Biochemist: The target is a type II toxin-antitoxin system VapC family toxin from an unclassified Methylocystis.

Target sequence: MSLVLDSSVALAYCFDEEITPQILATFDRVIDEGIVVPSLWRYEVANVLALAERRGRVTLGFPKIAFDRFEKISIVLDEESDEQAWTTTIRLAALYNLTVYDAAYLELAQRRRLPLATLDAALAQAARVAGVETLI

Starting nanobody, numbered sequentially: QVQLVESGGGLVQPGGSLRLSCVDSRSIPMFPSVNWYRQAPGKERELVAALFSDESTKYADSVKGRFTISRDNAKNTVYLQMRDLKPEDTAVYYCNLGGTRSGGTGPWGQGTQVTVSS

Co-folded model of the target and the binder:
């Protein structure tokens, strides 16, 4: 069974100083079962990695290494997420005091009845209150 | 779970060379940093070399210039090339996943024995 992966967890896997046993255990499941993500996920990952390279946090060319590694995982784009942005997702953002970007992950996990992995405490708490299983 | 398997150890004379291999048993396409550690009898496990996720490296002072860590992405294998081996390099060598923290993050395997003696 798949899972919804917040970009925060994916990025923690990319940055050596952010890796924990929980992140590694989560990625064992990600590799075995694949992930379902909203369309914004790819842009969030790309943006953070591009900024990390520009600011010298990682060496030149690291984003391409990371993208090539992510492409070996089963990544399913949820095509209904965009349709929810101006309806359910913005309502969840208001209800739980989340950014709309974070609420997109909650909406997806709730609609598909999938567990959610996130390092964002506010999103994780909202997910638990909303009845979505959290992996971290 | 990720399980890393070490191989390539053996008995070698001082000044000799060995190449150790570290393979993920599941051949996972993504690796966090992979580090080599060693443990001599009666001593604590120590970091020998680190290969970070951006492919930069770090070495213990005792092995700088003699040991080289590298990765073959096509084989999903990390190597430790050891040259100019000395008796004090005798130990069980382990590879393990590790971020910027040097403690290792997964279960430890059996390791591979390197013995340097005349």
């Amino acid at each position: 069974m798949s899972l919804v992966l917040d970009s925060s967890v994916a990025l923690a896997y990319c940055f050596d100083e952010e890796i924990t046993p929980q992140i590694l255990a989560t990625f064992d499941r990600v590799i075995d079962e694949g992930i379902v993500v909203p369309s914004l996920w790819r842009y969030e990952v790309a943006n953070v990695l591009a900024l990390a390279e520009r600011r010298g946090r990682v060496t030149l060319g690291f984003p391409k290494i990371a993208f090539d590694r992510f492409e070996k995982i089963s990544i399913v784009l949820d095509e209904e997420s965009d349709e929810q942005a101006w309806t359910t997702t913005i309502r969840l953002a208001a209800l739980y005091n989340l950014t709309v970007y974070d609420a997109a992950y909650l909406e997806l996990a709730q609609r598909r009845r999938l567990p959610l992995a996130t390092l964002d405490a506010a999103l994780a708490q909202a997910a638990r209150v909303a009845g979505v299983e959290t992996l971290i | 779970q990720v399980q890393l398997v070490e191989s390539g150890g053996g008995l070698v004379q001082p000044g000799g060379s060995l190449r150790l291999s570290c393979v993920d048993s599941r051949s996972i396409p993504m690796f966090p940093s992979v580090n080599w550690y060693r443990q001599a009898p009666g001593k604590e496990r120590e970091l020998v070399a680190a290969l970070f996720s951006d492919e930069s490296t770090k070495y213990a002072d005792s092995v700088k210039g003699r040991f080289t860590i590298s990765r073959d992405n096509a084989k999903n294998t990390v190597y430790l090339q050891m040259r100019d081996l000395k008796p004090e390099d005798t130990a069980v060598y382990y590879c393990n996943l590790g971020g910027t923290r040097s403690g290792g993050t997964g279960p430890w395997g059996q390791g591979t024995q390197v013995t340097v003696s005349s």

Structural biologist: Every structure here, and every gain, loss or tie in binding, is computed rather than measured.

Biochemist: Is the first step, R26K/S102L, bad news for predicted binding?

Structural biologist: No, it's good news, and this becomes the parent sequence. In the binder's CDR1, Lys26 keeps arginine's positive charge and its salt bridges to target Asp28 and Asp32, and adds packing against Asp28. In CDR3, neither serine nor leucine at 102 makes lasting contact. Binder Phe31 loses a backbone hydrogen bond to target Arg69, so the contacts don't readily explain the gain.

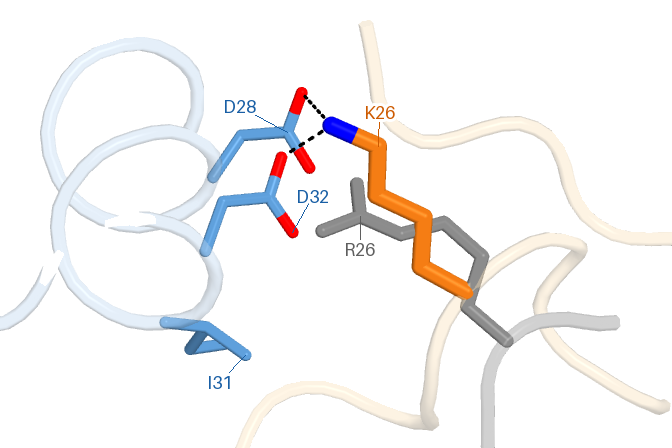
R26K near target Asp28, Ile31 and Asp32, with the old side chain gray, the new one orange and target residues blue. Each close-up shows one of several predicted models, with close polar atoms joined by dashes; only those that persist from model to model count as bonds in the text.

Biochemist: Does the D54N/G98R variant lose predicted affinity?

Structural biologist: Yes, a great deal. In the parent, CDR2's Asp54 rests against target Thr59, and CDR3's Gly98 grazes target Ile19. Removing a negative charge or crowding the glycine's space could hurt, but the variant has no reliable pose to tell us which.

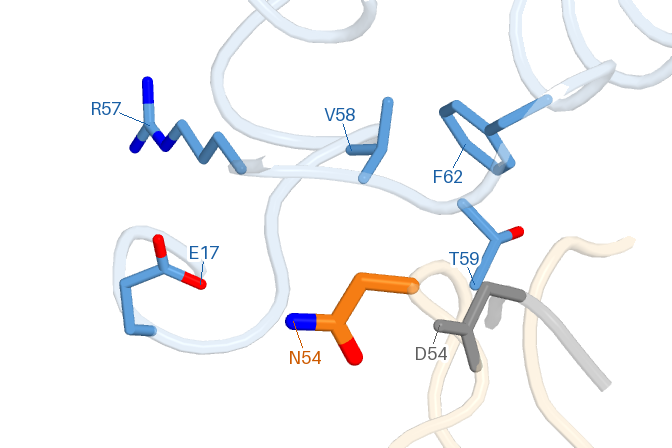
D54N with target Arg57, Val58, Thr59 and Phe62.

Biochemist: How does P29R/S53Y compare with the parent sequence?

Structural biologist: It falls short in predicted affinity. CDR1's Pro29 has no persistent contact, while CDR2's Ser53 hydrogen-bonds to target Asp16 and, through its backbone, to Arg69. Tyrosine may be too bulky there, though the variant's placement is too uncertain to show that.

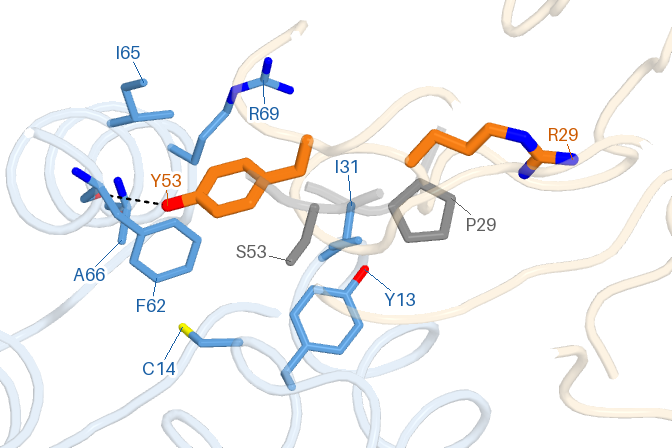
S53Y and P29R with target Tyr13, Ile31, Phe62, Ile65 and Arg69.

Biochemist: Does P29Y/E55I leave modelled binding intact?

Structural biologist: No, it impairs it severely, and no dependable pose emerges. Isoleucine cannot make the salt bridge that CDR2's Glu55 forms with target Arg69. Replacing the binder's Pro29 might also loosen CDR1, since proline can shape a loop without touching the target.

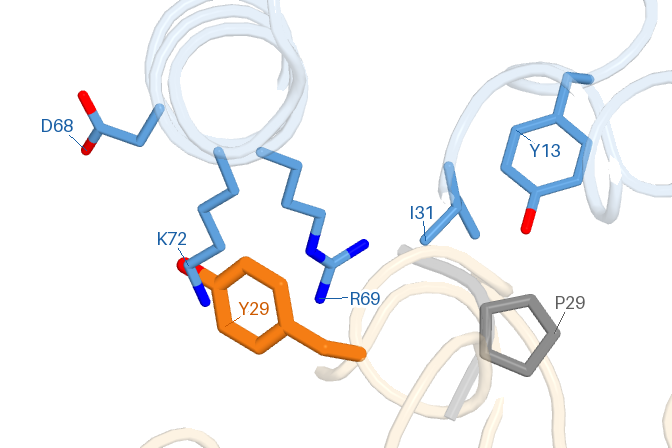
P29Y laid onto the parent's pose, near target Ile31, Arg69 and Lys72.

Biochemist: Judge S53Y/T100I: does predicted binding drop?

Structural biologist: Yes, it drops. Binder Tyr53 lies against target Phe62 and Ile65 but gives up serine's hydrogen bonds to Asp16 and Arg69. In CDR3, Thr100 has a backbone hydrogen bond to target Asp16 and packs against Asp16 and Glu17, whereas Ile100 makes no stable contact. Both loops thus lose their hold on Asp16, a plausible cost.

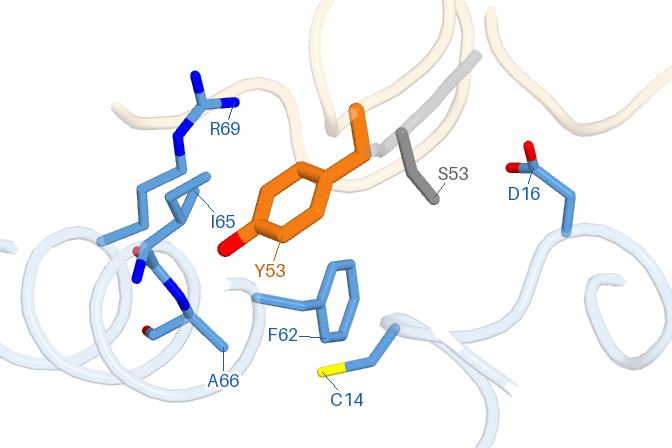
S53Y among target Cys14, Asp16, Phe62, Ile65 and Arg69.

Biochemist: Is P32F/R101K bad news for predicted binding?

Structural biologist: No, it's good news, and both substitutions enter the parent sequence. CDR1's Phe32 keeps proline's contacts with target Tyr13, Ile19 and Leu24 and also reaches Phe27, suggesting that the larger ring fills this hydrophobic patch better. CDR3's Lys101 trades arginine's hydrogen bond to the target Ile19 backbone for packing against Thr20. The pose also shifts: binder Ile28 and Phe31 meet target Phe27, while Lys26 loses its salt bridge to target Asp28. Neither substitution can take sole credit.

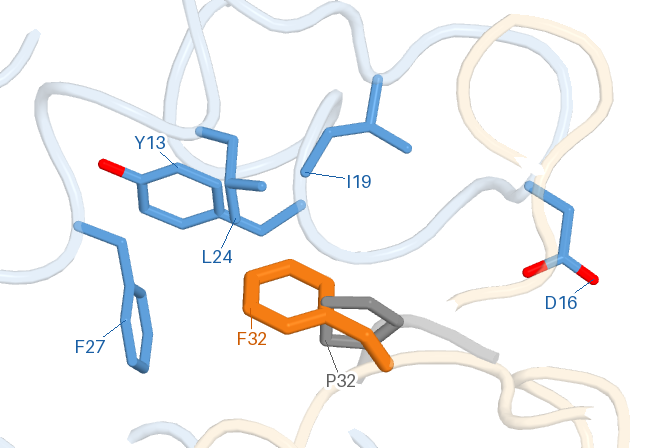
P32F with target Tyr13, Ile19, Leu24 and Phe27.

Biochemist: Does the F31Y/D54E variant lose predicted affinity?

Structural biologist: Yes, heavily, and its pose is unresolved. In the parent, binder Phe31 sits against target Phe27, Arg69 and Ile73, and binder Asp54 against target Thr59 and Phe62. Burying a hydroxyl in a largely nonpolar site could be costly, as could lengthening the acidic side chain.

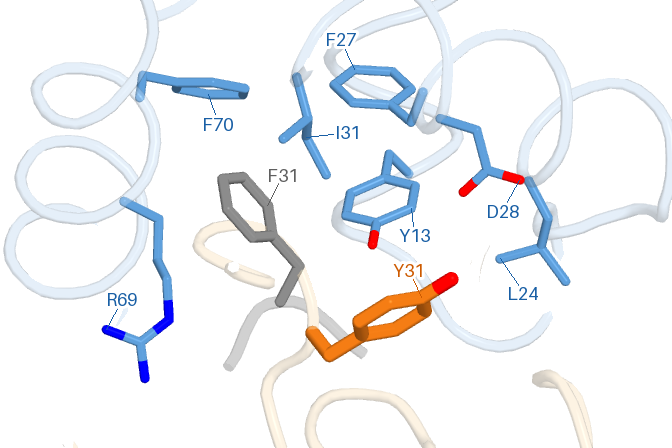
F31Y with target Tyr13, Phe27, Ile31 and Arg69.

Biochemist: How does F32L/L102M compare with the parent sequence?

Structural biologist: It falls far short in predicted affinity. Binder Leu32 retains target Phe27 but loses Tyr13, Ile19 and Leu24. Binder Leu102 by now lies along target Ile19, Thr20, Pro21 and Leu24, and methionine preserves those contacts. That points to the smaller side chain at 32, though it doesn't prove it.

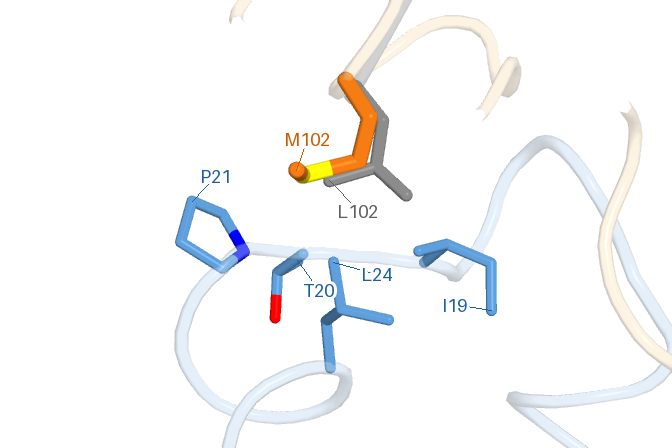
L102M beside target Ile19, Thr20, Pro21 and Leu24.

Biochemist: Does S53L/T100P leave modelled binding intact?

Structural biologist: Yes, and it improves it greatly, giving a new parent sequence. Binder Leu53 gives up serine's hydrogen bonds to target Cys14 and Asp16, keeps the backbone bond to Arg69, and nestles against Cys14, Phe15, Asp16 and Phe62. Binder Pro100 loses threonine's backbone bond to target Asp16 but packs against Asp16 and Glu17, and neighboring Lys101 gains a hydrogen bond to the Glu17 backbone. Snug packing, perhaps helped by a stiffer CDR3, apparently outweighs the lost bonds.

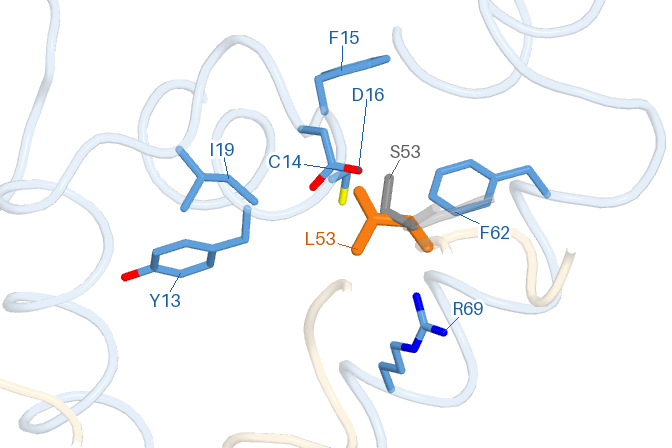
S53L among target Cys14, Phe15, Asp16, Phe62 and Arg69.

Biochemist: Judge M30R/P100H: does predicted binding drop?

Structural biologist: Yes, steeply, leaving no trustworthy pose. CDR1's Met30 only brushes target Arg69, and an arginine there might be repelled. Histidine at binder position 100 removes the proline ring that fits against target Asp16 and Glu17. Either could be responsible.

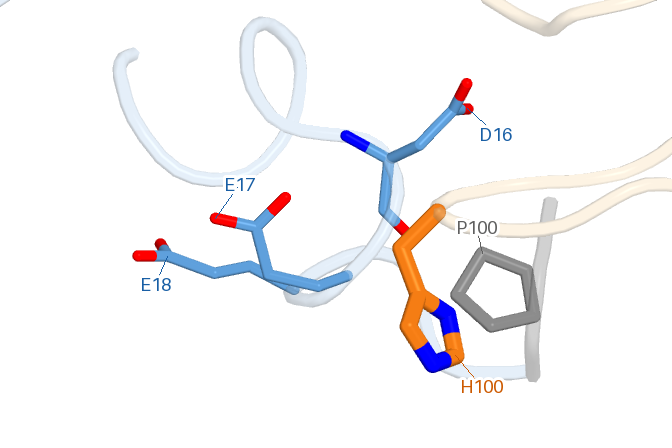
P100H laid onto the parent's pose, near target Asp16, Glu17 and Glu18.

Biochemist: Is F31L/K101S bad news for predicted binding?

Structural biologist: Yes, very bad news. In the parent, binder Phe31 spans target Phe27, Ile31, Arg69, Lys72 and Ile73, while binder Lys101 reaches target Glu17 and Thr20. Both replacements are smaller and may leave gaps, but the variant can't be placed with confidence.

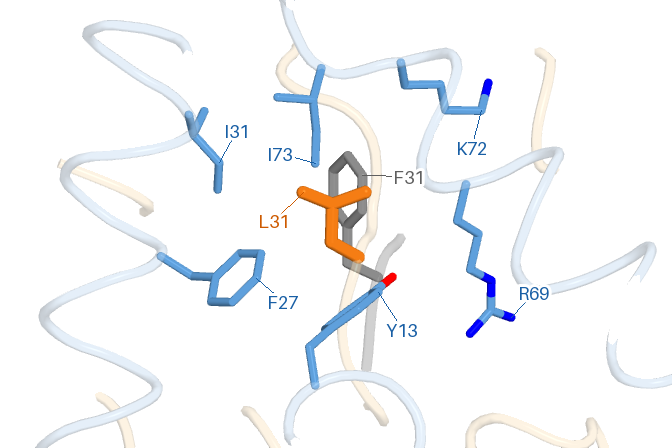
F31L with target Phe27, Ile31, Arg69, Lys72 and Ile73.

Biochemist: Does the D54I/E55Y variant lose predicted affinity?

Structural biologist: Yes, by a wide margin. Binder Ile54 exchanges aspartate's hydrogen bond to target Thr59 for packing against Val58 and Phe62, while binder Leu53 loses contact with Phe62. Binder Tyr55 forfeits the salt bridge to target Arg69 and finds no steady partner. This edge of CDR2 seems to suit its acidic residues better than hydrophobic ones.

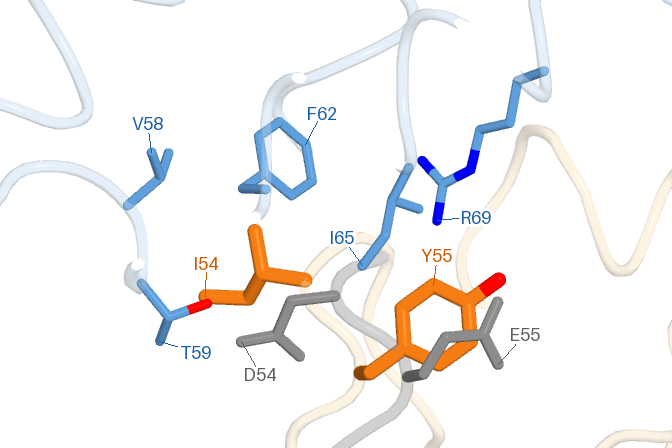
D54I and E55Y with target Val58, Thr59, Phe62 and Arg69.

Biochemist: How does G98N/L102I compare with the parent sequence?

Structural biologist: Its predicted affinity is far lower. Binder Asn98, like glycine, hardly meets target Asp16. Binder Ile102 keeps target Ile19, Thr20 and Pro21 but misses Leu24, and binder Phe31 loses target Lys72. These modest changes don't fully explain so large a fall, and CDR3 may need glycine's flexibility.

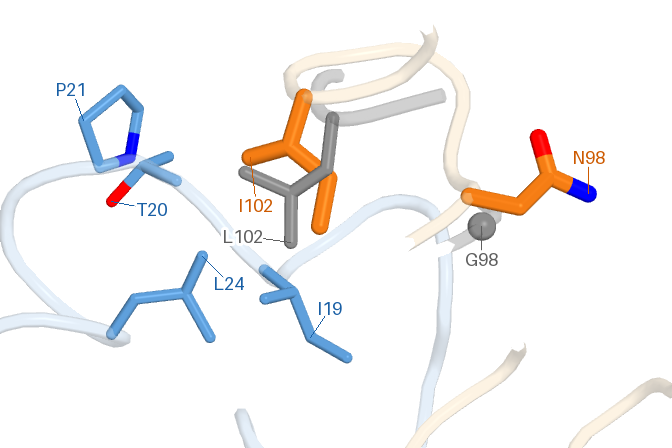
L102I and G98N, with target Ile19, Thr20, Pro21 and Leu24.

Biochemist: Does S33R/L102G leave modelled binding intact?

Structural biologist: No, it impairs it badly. CDR1's Ser33 hydrogen-bonds to target Asp16, whereas arginine merely leans against it, forming no salt bridge despite the opposite charge. Binder Gly102 has no side chain to cover target Ile19, Thr20, Pro21 and Leu24. Both losses probably contribute.

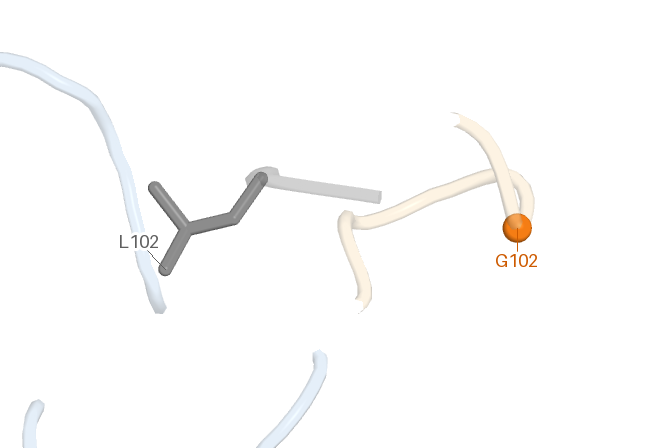
The L102G site with the old binder laid onto the new pose, and no target residue near enough to draw.

Biochemist: Judge F32Y/L53H: does predicted binding drop?

Structural biologist: Yes, sharply. Binder Tyr32 holds on to target Leu24 but loses Tyr13, Ile19 and Phe27. Binder His53 keeps target Asp16, Phe62 and the backbone bond to Arg69 but loses Cys14 and Phe15. Each substitution brings polar atoms into a largely hydrophobic site, which may explain the poorer fit.

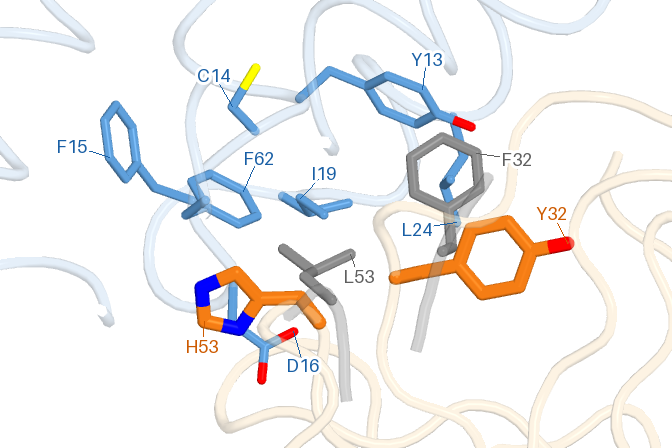
L53H and F32Y with target Tyr13, Cys14, Phe15, Ile19, Leu24 and Phe62.

Biochemist: Is S33G/L102F bad news for predicted binding?

Structural biologist: Yes, seriously so. Binder Gly33 lacks the hydroxyl that bonds to target Asp16. Binder Phe102 keeps none of leucine's contacts, and Lys101 loses its packing against target Glu17 and Thr20. The ring may fit this stretch poorly, though its effect can't be separated from the loss of serine.

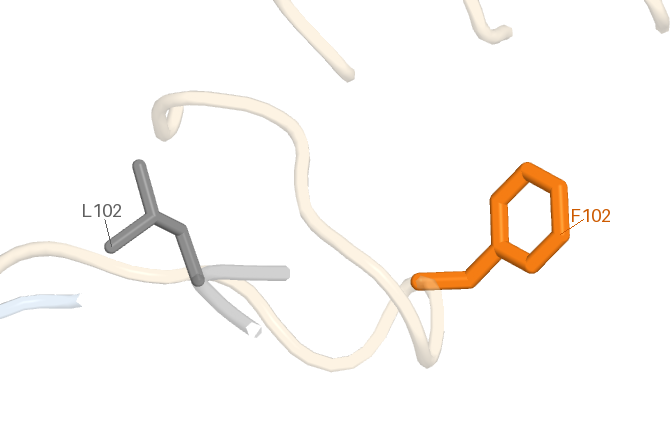
The L102F site with the old binder laid onto the new pose, and no target residue within drawing range.

Biochemist: Which design comes out best overall?

Structural biologist: The one carrying R26K/P32F/S53L/T100P/R101K/S102L. It is predicted to bind far better than the starting nanobody, and its interface is modelled with confidence.

Its sequence: QVQLVESGGGLVQPGGSLRLSCVDSKSIPMFFSVNWYRQAPGKERELVAALFLDESTKYADSVKGRFTISRDNAKNTVYLQMRDLKPEDTAVYYCNLGGPKLGGTGPWGQGTQVTVSS

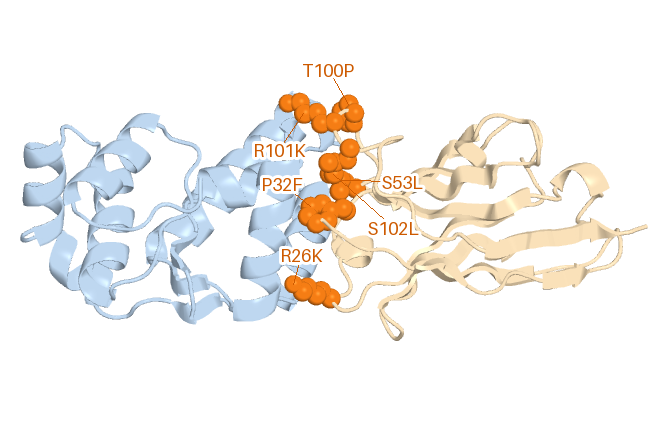
The whole final complex, with the target pale blue, the binder pale orange and side chains that differ from the start as orange spheres.

Biochemist: What does this target want from a binder?

Structural biologist: The predictions favor closely fitted hydrophobic side chains, although the substitutions all come in pairs, so individual preferences are inferences. Binder Phe31 and Phe32 cover the target surface around Tyr13, Ile19, Leu24, Phe27 and Ile73. Binder Leu53 fits against target Cys14, Phe15 and Phe62, Pro100 against Asp16 and Glu17, and Leu102 along Ile19, Pro21 and Leu24.

Around that core, they favor matched polar partners: binder Lys26 for target Asp32, Ser33 for Asp16, Asp54 for Thr59, Glu55 for Arg69, and Lys101 for the Glu17 backbone.

They argue against shrinking or hydroxylating either phenylalanine, putting tyrosine or histidine at binder position 53, removing CDR2's negative charges, or replacing Ser33, Gly98 or Leu102. Even a chemically similar side chain is no safe bet here, since the predictions seem to favor precise shape as much as hydrophobicity.